The target was a velvet domain-containing protein from an unclassified species of the fungus Monosporascus, and the chain modelled may be only one domain of it. Velvet proteins are known as fungal regulators that link development to secondary metabolism.

Target sequence: MSSSSSRNNNLRRNGPRQNLSLNGESPRAAASSSSSAEVLEFKVQPTPTVTQNRRPPYAIIVGLTPPRRDSNCFVQLFLYGPSGEPVGEVRDGSASERVLQDAGVGCYIFPNVKLSAPVDGWHYLRASLQVATADGATEMHSIASQWFILAPEEPHDPDELDFYQRVANAGLLR

The binder was a nanobody, a single antibody domain that binds mainly through three loops, CDR1, CDR2 and CDR3. Residues are numbered sequentially along each chain, not by an antibody scheme.

Starting nanobody: EVQLVESGGGVVQPGGSLRLSCVASRILVSLTAMAWYRQTPGNQRDWLATILTNGTQLYADSVKGRFTVSRDNAKNTVYLQMNSLRPEDTALYYCRDLPNEYWGQGTLVTVSS

Folding the sequences together gives this model.
């Protein structure tokens, strides 16, 4: 059950250097005494081509192992381009946990997500596991999807789509 | 923890060329996208180029035709070949493990007449 107020495309940290990589003493280490073994991953990836402003043919699913069972947790999706900066919009890109008991996985399911960006071509998603607090949300983990091509809304001709993909694969769309 | 080490920066005259290297440890550059950025004092980092795992090369408009990103999987190294350098290319250059948030320390390129 998502409880986030307005906040939050700014939750990731853009550390310019890895001076602290030898430390590993991030706030996560200080805050967590119990759940150090959590794994966040895409269980169902975006398809290799995704149409602008249309939901995918099947839901994108992000899984957390083990589940948190915490109503303040949610996953937010963000859309990124080749620059590594967030771009465009992700509509219906927030989900709360649904536990798949047999697998022991907390699933975050996105059946109605729609992606839009100002430029077609190669993109990826980040899934951000966040915990809602009184002041906003704290990101606990994030993970990137595979890269996919965002294609124009309503492609008209299979031959045109094929040629478009060849152009994208050559890196000509940016 | 992932570590990225840039090198190959230096002083070069306008019109010159320079090849930057980014040596990675604790990741394989063949299994992730790698990107190059630059930064001048007082400004945000500018994206320059990205090489995807499938070898696709993507460039910012400002460097298309002058810069080339490439990868040597055997040396676990990503390169930025910079040709036709201009004074405006003077900056600190960084590599990044994209889509993750790992950055190198940077290597300084100075283009001066």

All structures and binding outcomes here are computer predictions; none was measured in the laboratory.

The site on the target combined strand residues, among them Trp122, Tyr124, Arg126 and Ala144, with loop residues Pro82, Ser83, Gly84, Trp147, Gly171 and Arg174, and a short helical stretch around Asn169. It offered exposed aromatic surface, open backbone groups and some positive charge.

In the starting model, the nanobody's Ala33, Leu52 and Leu98 lay against target Trp147, and Leu52 also reached Trp122. Leu58 covered Pro82, Trp122 and Gly171. The side chains of Tyr37, Trp47 and Thr50 hydrogen-bonded to the backbone of the Pro82-Ser83 loop, Thr56 did the same at Asn169, and Asp61 formed a salt bridge with Arg174. Pro99 sat against Tyr124 and Ala144.

## Leu31Arg in CDR1

The first variant replaced Leu31, a CDR1 residue with no steady contact on the target. The substitution exchanged a greasy side chain for a long, positively charged one.

Predicted binding was about level with the starting design, which remained the best design so far. The binder took up a different pose, in which Arg31 only grazed target Leu22. With so little contact before or after, the side chain probably had little to contribute.

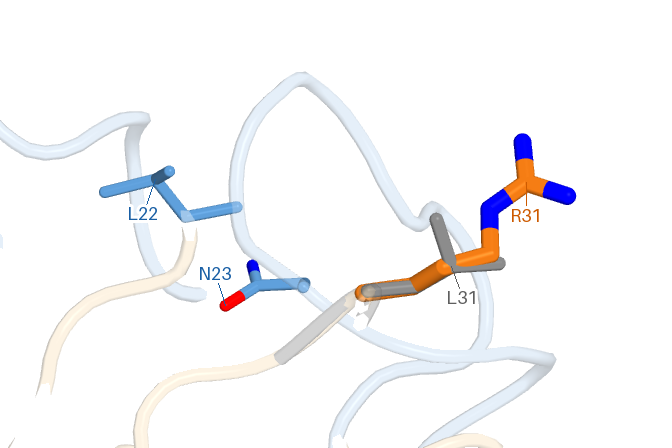
Close-up of Leu31Arg, with the old side chain in gray, the new one in orange and target residues Leu22 and Asn23 in blue. In every panel, a dashed line is a polar contact in that particular model; the text counts only contacts that most of the models share.

## Leu52Val in CDR2

Leu52 sat in CDR2 against both target tryptophans, Trp122 and Trp147. Leu52Val kept the side chain hydrophobic but made it smaller.

The variant is expected to be a weaker binder than the starting design, so Leu52 stayed. Val52 still touched both tryptophans after a shift in pose, and the binder's Asn54 newly met Trp122. The likeliest reason is that the smaller side chain covered less of the aromatic surface.

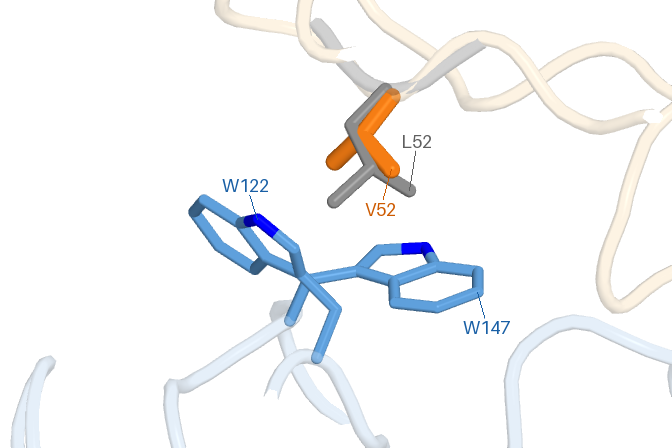
Close-up of Leu52Val, with target residues Trp122 and Trp147.

## Thr50Trp in CDR2

Thr50, also in CDR2, used its side chain to hydrogen-bond to the backbone of target Pro82. Thr50Trp put a large aromatic group in its place.

This variant scored far below the starting design and was dropped. The model could not settle on a trustworthy placement, so no new contacts can be read. Tryptophan was probably too bulky for a position that had held a small side chain.

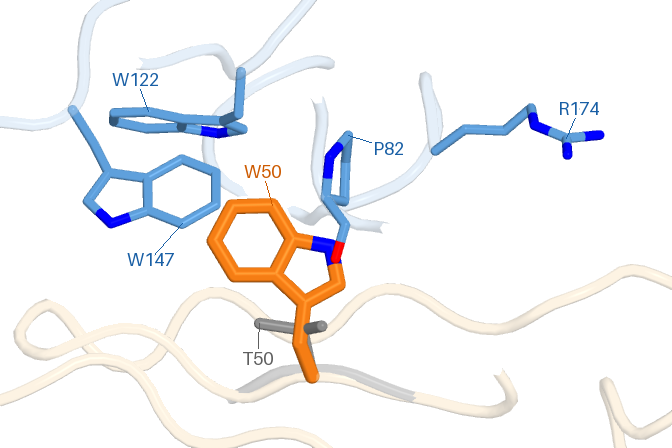
Close-up of Thr50Trp, with target residues Pro82, Trp122, Trp147 and Arg174.

## Thr56Val in CDR2

Thr56 lay further along CDR2, where its side chain hydrogen-bonded to the backbone of target Asn169. Thr56Val kept nearly the same size but removed the hydroxyl group.

Predicted binding was stronger, and Val56 was carried forward in the new best design so far. The pose shifted, and Val56 now rested on target Trp122 in place of the hydrogen bond. A plausible reason is that a nonpolar side chain suited that aromatic surface.

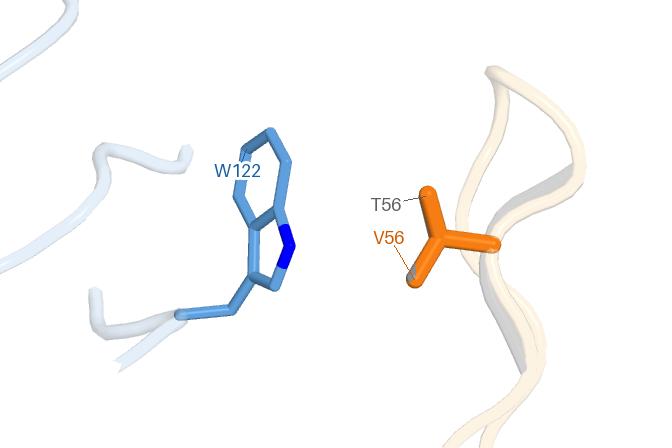
Close-up of Thr56Val, with target residue Trp122.

## Asp97Trp in CDR3

Asp97 was in CDR3 and made only glancing contact with target Asn9. Asp97Trp replaced a small, negatively charged side chain with a large aromatic one.

The outcome was a large drop: the variant is expected to be a much weaker binder than the Val56 design, which stayed in place. No reliable pose emerged. The slight contact lost cannot account for so large a fall; the added bulk may have disturbed the loop, but that remains a guess.

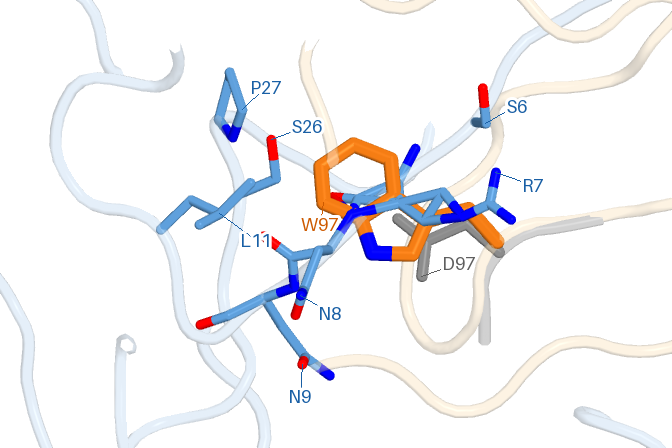
Close-up of Asp97Trp, with target residues including Ser6, Arg7, Asn8, Asn9, Leu11, Ser26 and Pro27.

## Leu31Arg in the Val56 design

The same CDR1 substitution was now made with Val56 present. Leu31 still had no steady partner on the target.

It ranked about even with the best design so far and was not adopted. The pose shifted, yet Arg31 found no steady contact either. As before, a side chain away from the interface probably mattered little, whether greasy or charged.

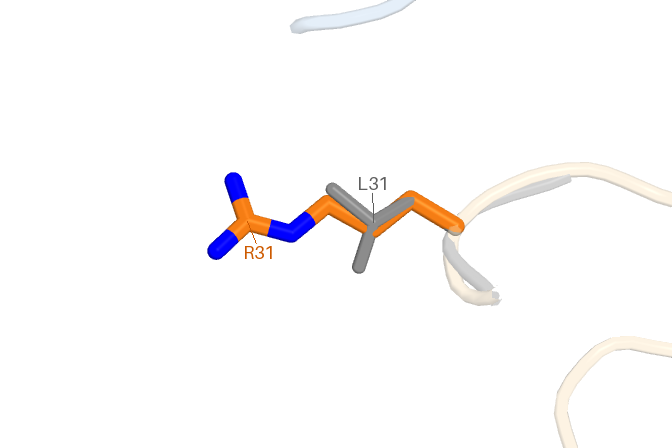
Close-up of Leu31Arg in the Val56 design, with no target residue close enough to be drawn.

## Asn100Asp in CDR3

Asn100 brushed target Asn9 from CDR3. Asn100Asp kept the size and added a negative charge.

There was no real change in predicted binding, and Asn100 was retained. In a shifted pose, Asp100 made a similarly slight contact, this time with target Ser21. The charge apparently met no strong partner.

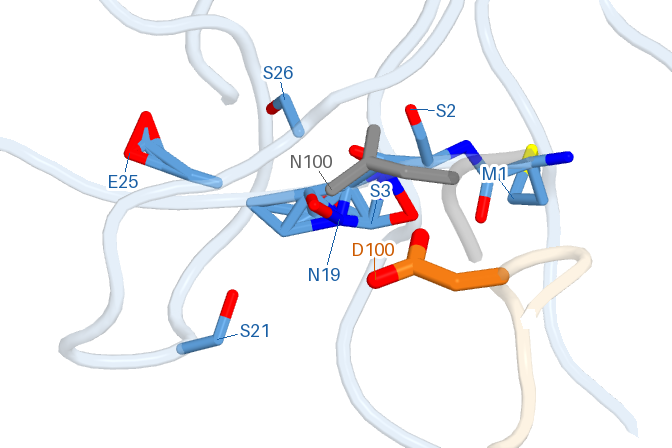
Close-up of Asn100Asp, with target residues including Met1, Ser2, Ser3, Asn19, Ser21, Glu25 and Ser26.

## Leu98Met in CDR3

Leu98 sat in CDR3 against target Gly84 and Trp147. Leu98Met exchanged one hydrophobic side chain for a longer, more flexible one.

The variant scored below the best design so far, and Leu98 stayed. Met98 kept both neighbors and added Pro82, so the contacts do not explain the loss. The greater flexibility of methionine may have carried a cost.

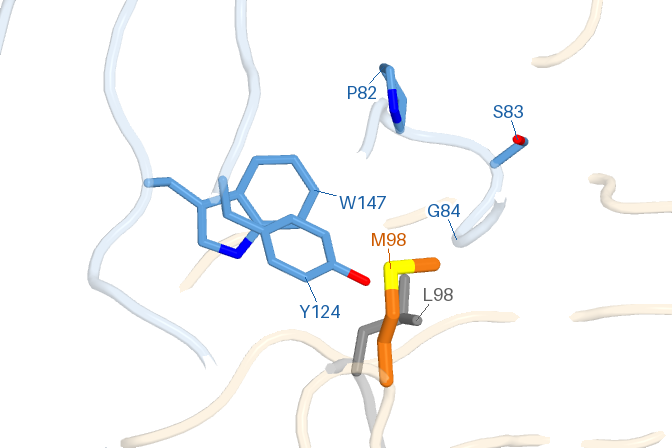
Close-up of Leu98Met, with target residues Pro82, Ser83, Gly84, Tyr124 and Trp147.

## Leu58Ala in CDR2

Leu58, in CDR2, lay across target Pro82 and Trp122. Leu58Ala cut the side chain back to a single methyl group.

Predicted binding was far weaker, and the substitution was rejected. Ala58 still met Pro82 but no longer reached Trp122. Losing hydrophobic bulk against the tryptophan is the likely cause.

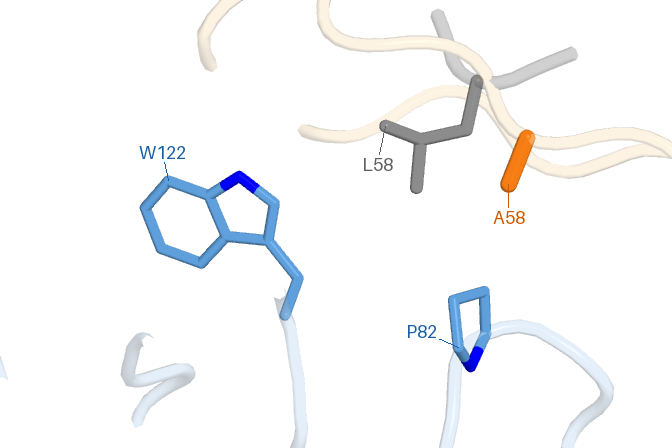
Close-up of Leu58Ala, with target residues Pro82 and Trp122.

## Leu98Tyr in CDR3

Position 98 was tried again, with Leu98 still against target Gly84 and Trp147. Leu98Tyr introduced a larger aromatic side chain carrying a hydroxyl group.

The result was much poorer than the best design so far, which kept its leucine. The model gave no placement it could support. Tyrosine's size and polarity probably suited this spot badly, and the earlier methionine result also spoke for leucine here.

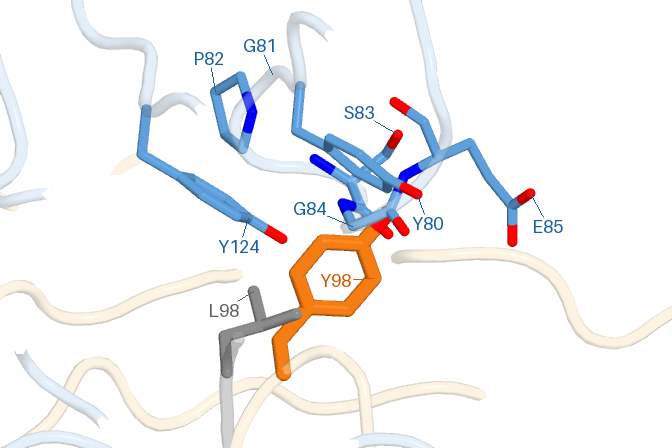
Close-up of Leu98Tyr, with target residues including Tyr80, Gly81, Pro82, Ser83, Gly84, Glu85 and Tyr124.

## Glu101Val in CDR3

Glu101, near the end of CDR3, had no steady contact with the target. Glu101Val replaced its negative charge with a small hydrophobic group.

This is expected to be a weaker binder, so Glu101 was kept. Val101 made no steady contact either, and the pose shifted. The contacts therefore leave the loss unexplained, though the missing charge may have played a part.

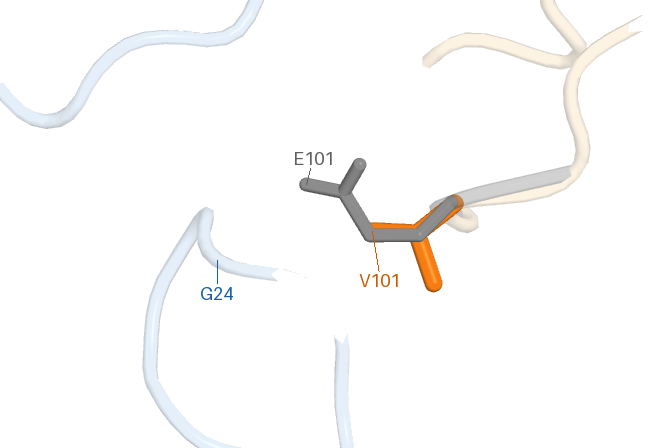
Close-up of Glu101Val, with target residue Gly24.

## Pro99Asp in CDR3

Pro99 occupied the middle of CDR3, against target Tyr124 and Ala144, while its backbone hydrogen-bonded to Arg126. Pro99Asp exchanged a rigid, nonpolar residue for a negatively charged one.

Predicted binding was far stronger than that of the Val56 design. Asp99 was carried forward together with Val56 as the best design so far. The backbone hydrogen bond to Arg126 and the contact with Ala144 survived, the contact with Tyr124 went, and Asp99 gained a hydrogen bond to Trp147.

The neighborhood changed too. The binder's Arg96 now hydrogen-bonded to the backbone of Gly84, and Glu101 formed a salt bridge with Arg126, while Leu98 lost its contact with Gly84. The gain probably came from the added polar and charged contacts, though their separate shares cannot be told from this one substitution.

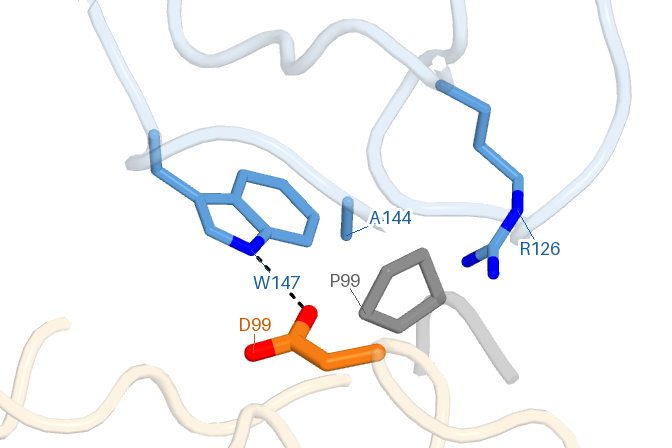
Close-up of Pro99Asp, with target residues Arg126, Ala144 and Trp147.

## Val56Ile in CDR2

Val56 now touched target Trp122 and Asn169. Val56Ile made this hydrophobic side chain slightly larger.

The variant ranked about the same as the best design so far, and valine remained. Ile56 kept Trp122 but not Asn169. The pose shifted, costing Leu58 its contact with Gly171 and Asp61 its salt bridge with Arg174. The extra bulk evidently brought no clear predicted benefit.

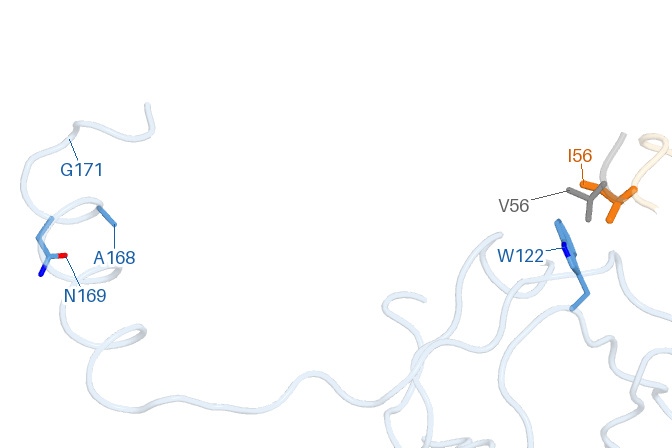
Close-up of Val56Ile, with target residues Trp122, Ala168, Asn169 and Gly171.

## Arg96Lys in CDR3

The side chain of Arg96, in CDR3, hydrogen-bonded to the backbone of target Gly84. Arg96Lys kept the positive charge but changed the group that carried it.

Predicted binding hardly moved, and Arg96 was retained. Lys96 only skimmed Gly84 in a shifted pose, without the hydrogen bond. That bond alone was therefore probably not decisive.

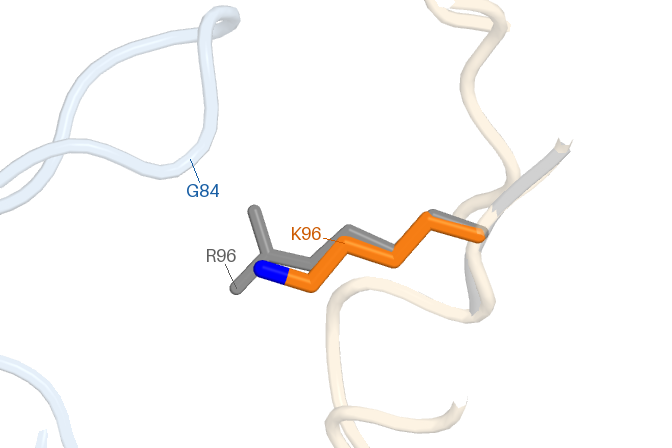
Close-up of Arg96Lys, with target residue Gly84.

## Thr50Asp in CDR2

Thr50 still hydrogen-bonded through its side chain to the backbone of target Pro82. Thr50Asp left the size similar but added a negative charge.

The variant scored far below the best design so far and was not kept. Again, no dependable pose was found. Because aspartate is close to threonine in size, bulk alone cannot explain both failures at this position; here the charge is the likelier problem.

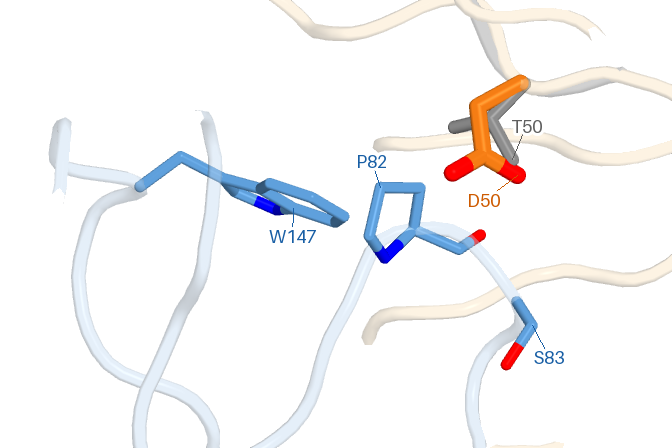
Close-up of Thr50Asp, with target residues Pro82, Ser83 and Trp147.

## Val56Thr in CDR2

Val56 again began against target Trp122 and Asn169. Val56Thr restored the residue of the starting design, now with Asp99 present.

Predicted binding was about equal to the best design so far, which stayed unchanged. Thr56 regained its side-chain hydrogen bond to the backbone of Asn169 and touched that residue, but gave up Trp122. The two kinds of contact probably offset each other here, so valine's earlier advantage did not reappear in this setting.

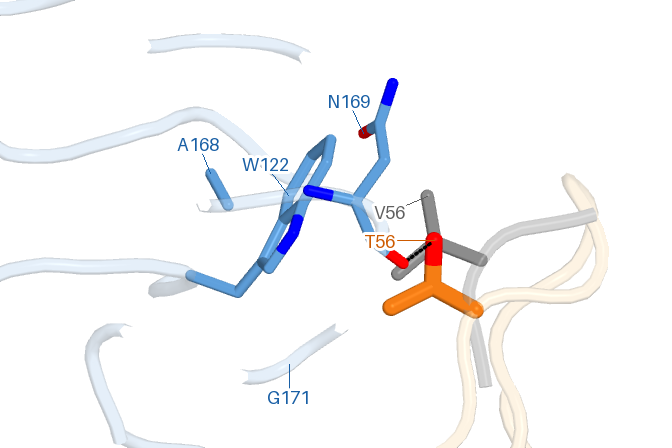
Close-up of Val56Thr, with target residues Trp122, Ala168, Asn169 and Gly171.

## The overall best design

The overall best design carried two substitutions, Thr56Val and Pro99Asp, and is expected to be a far stronger binder than the starting nanobody.

Final nanobody: EVQLVESGGGVVQPGGSLRLSCVASRILVSLTAMAWYRQTPGNQRDWLATILTNGVQLYADSVKGRFTVSRDNAKNTVYLQMNSLRPEDTALYYCRDLDNEYWGQGTLVTVSS

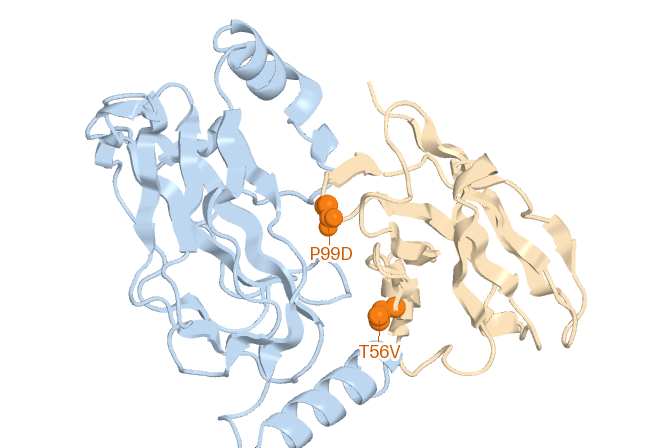
The whole final complex, with the target in pale blue, the binder in pale orange and the side chains that differ from the start as orange spheres.

## What this target wanted from a binder

The predictions favored a hydrophobic core facing target Pro82, Trp122 and Trp147. Leucine did best of the residues tried at binder positions 52, 58 and 98. Trimming it at 52 or 58 weakened predicted binding, severely so at 58, and neither methionine nor tyrosine matched it at 98.

Position 50 called for a small, uncharged side chain able to hydrogen-bond to the backbone of Pro82. Both a bulky aromatic and a negative charge were strongly disfavored there.

In CDR3, the largest predicted gain came with aspartate at position 99, near Trp147 and Arg126. Glutamate at 101 was also favored, and in the final model it paired with Arg126. Because several contacts changed together, the gain cannot be assigned to any one of them. Tryptophan at 97 was best avoided, though the contacts did not show why.

Position 56 was more forgiving: valine first ranked above threonine, but once Asp99 was present, valine, isoleucine and threonine came out about level. Positions 31, 96 and 100 tolerated the changes tried, so they offered little leverage in these predictions. Tyr37, Trp47 and Asp61 also contributed contacts in the final model, but they were never varied, so their importance remains untested.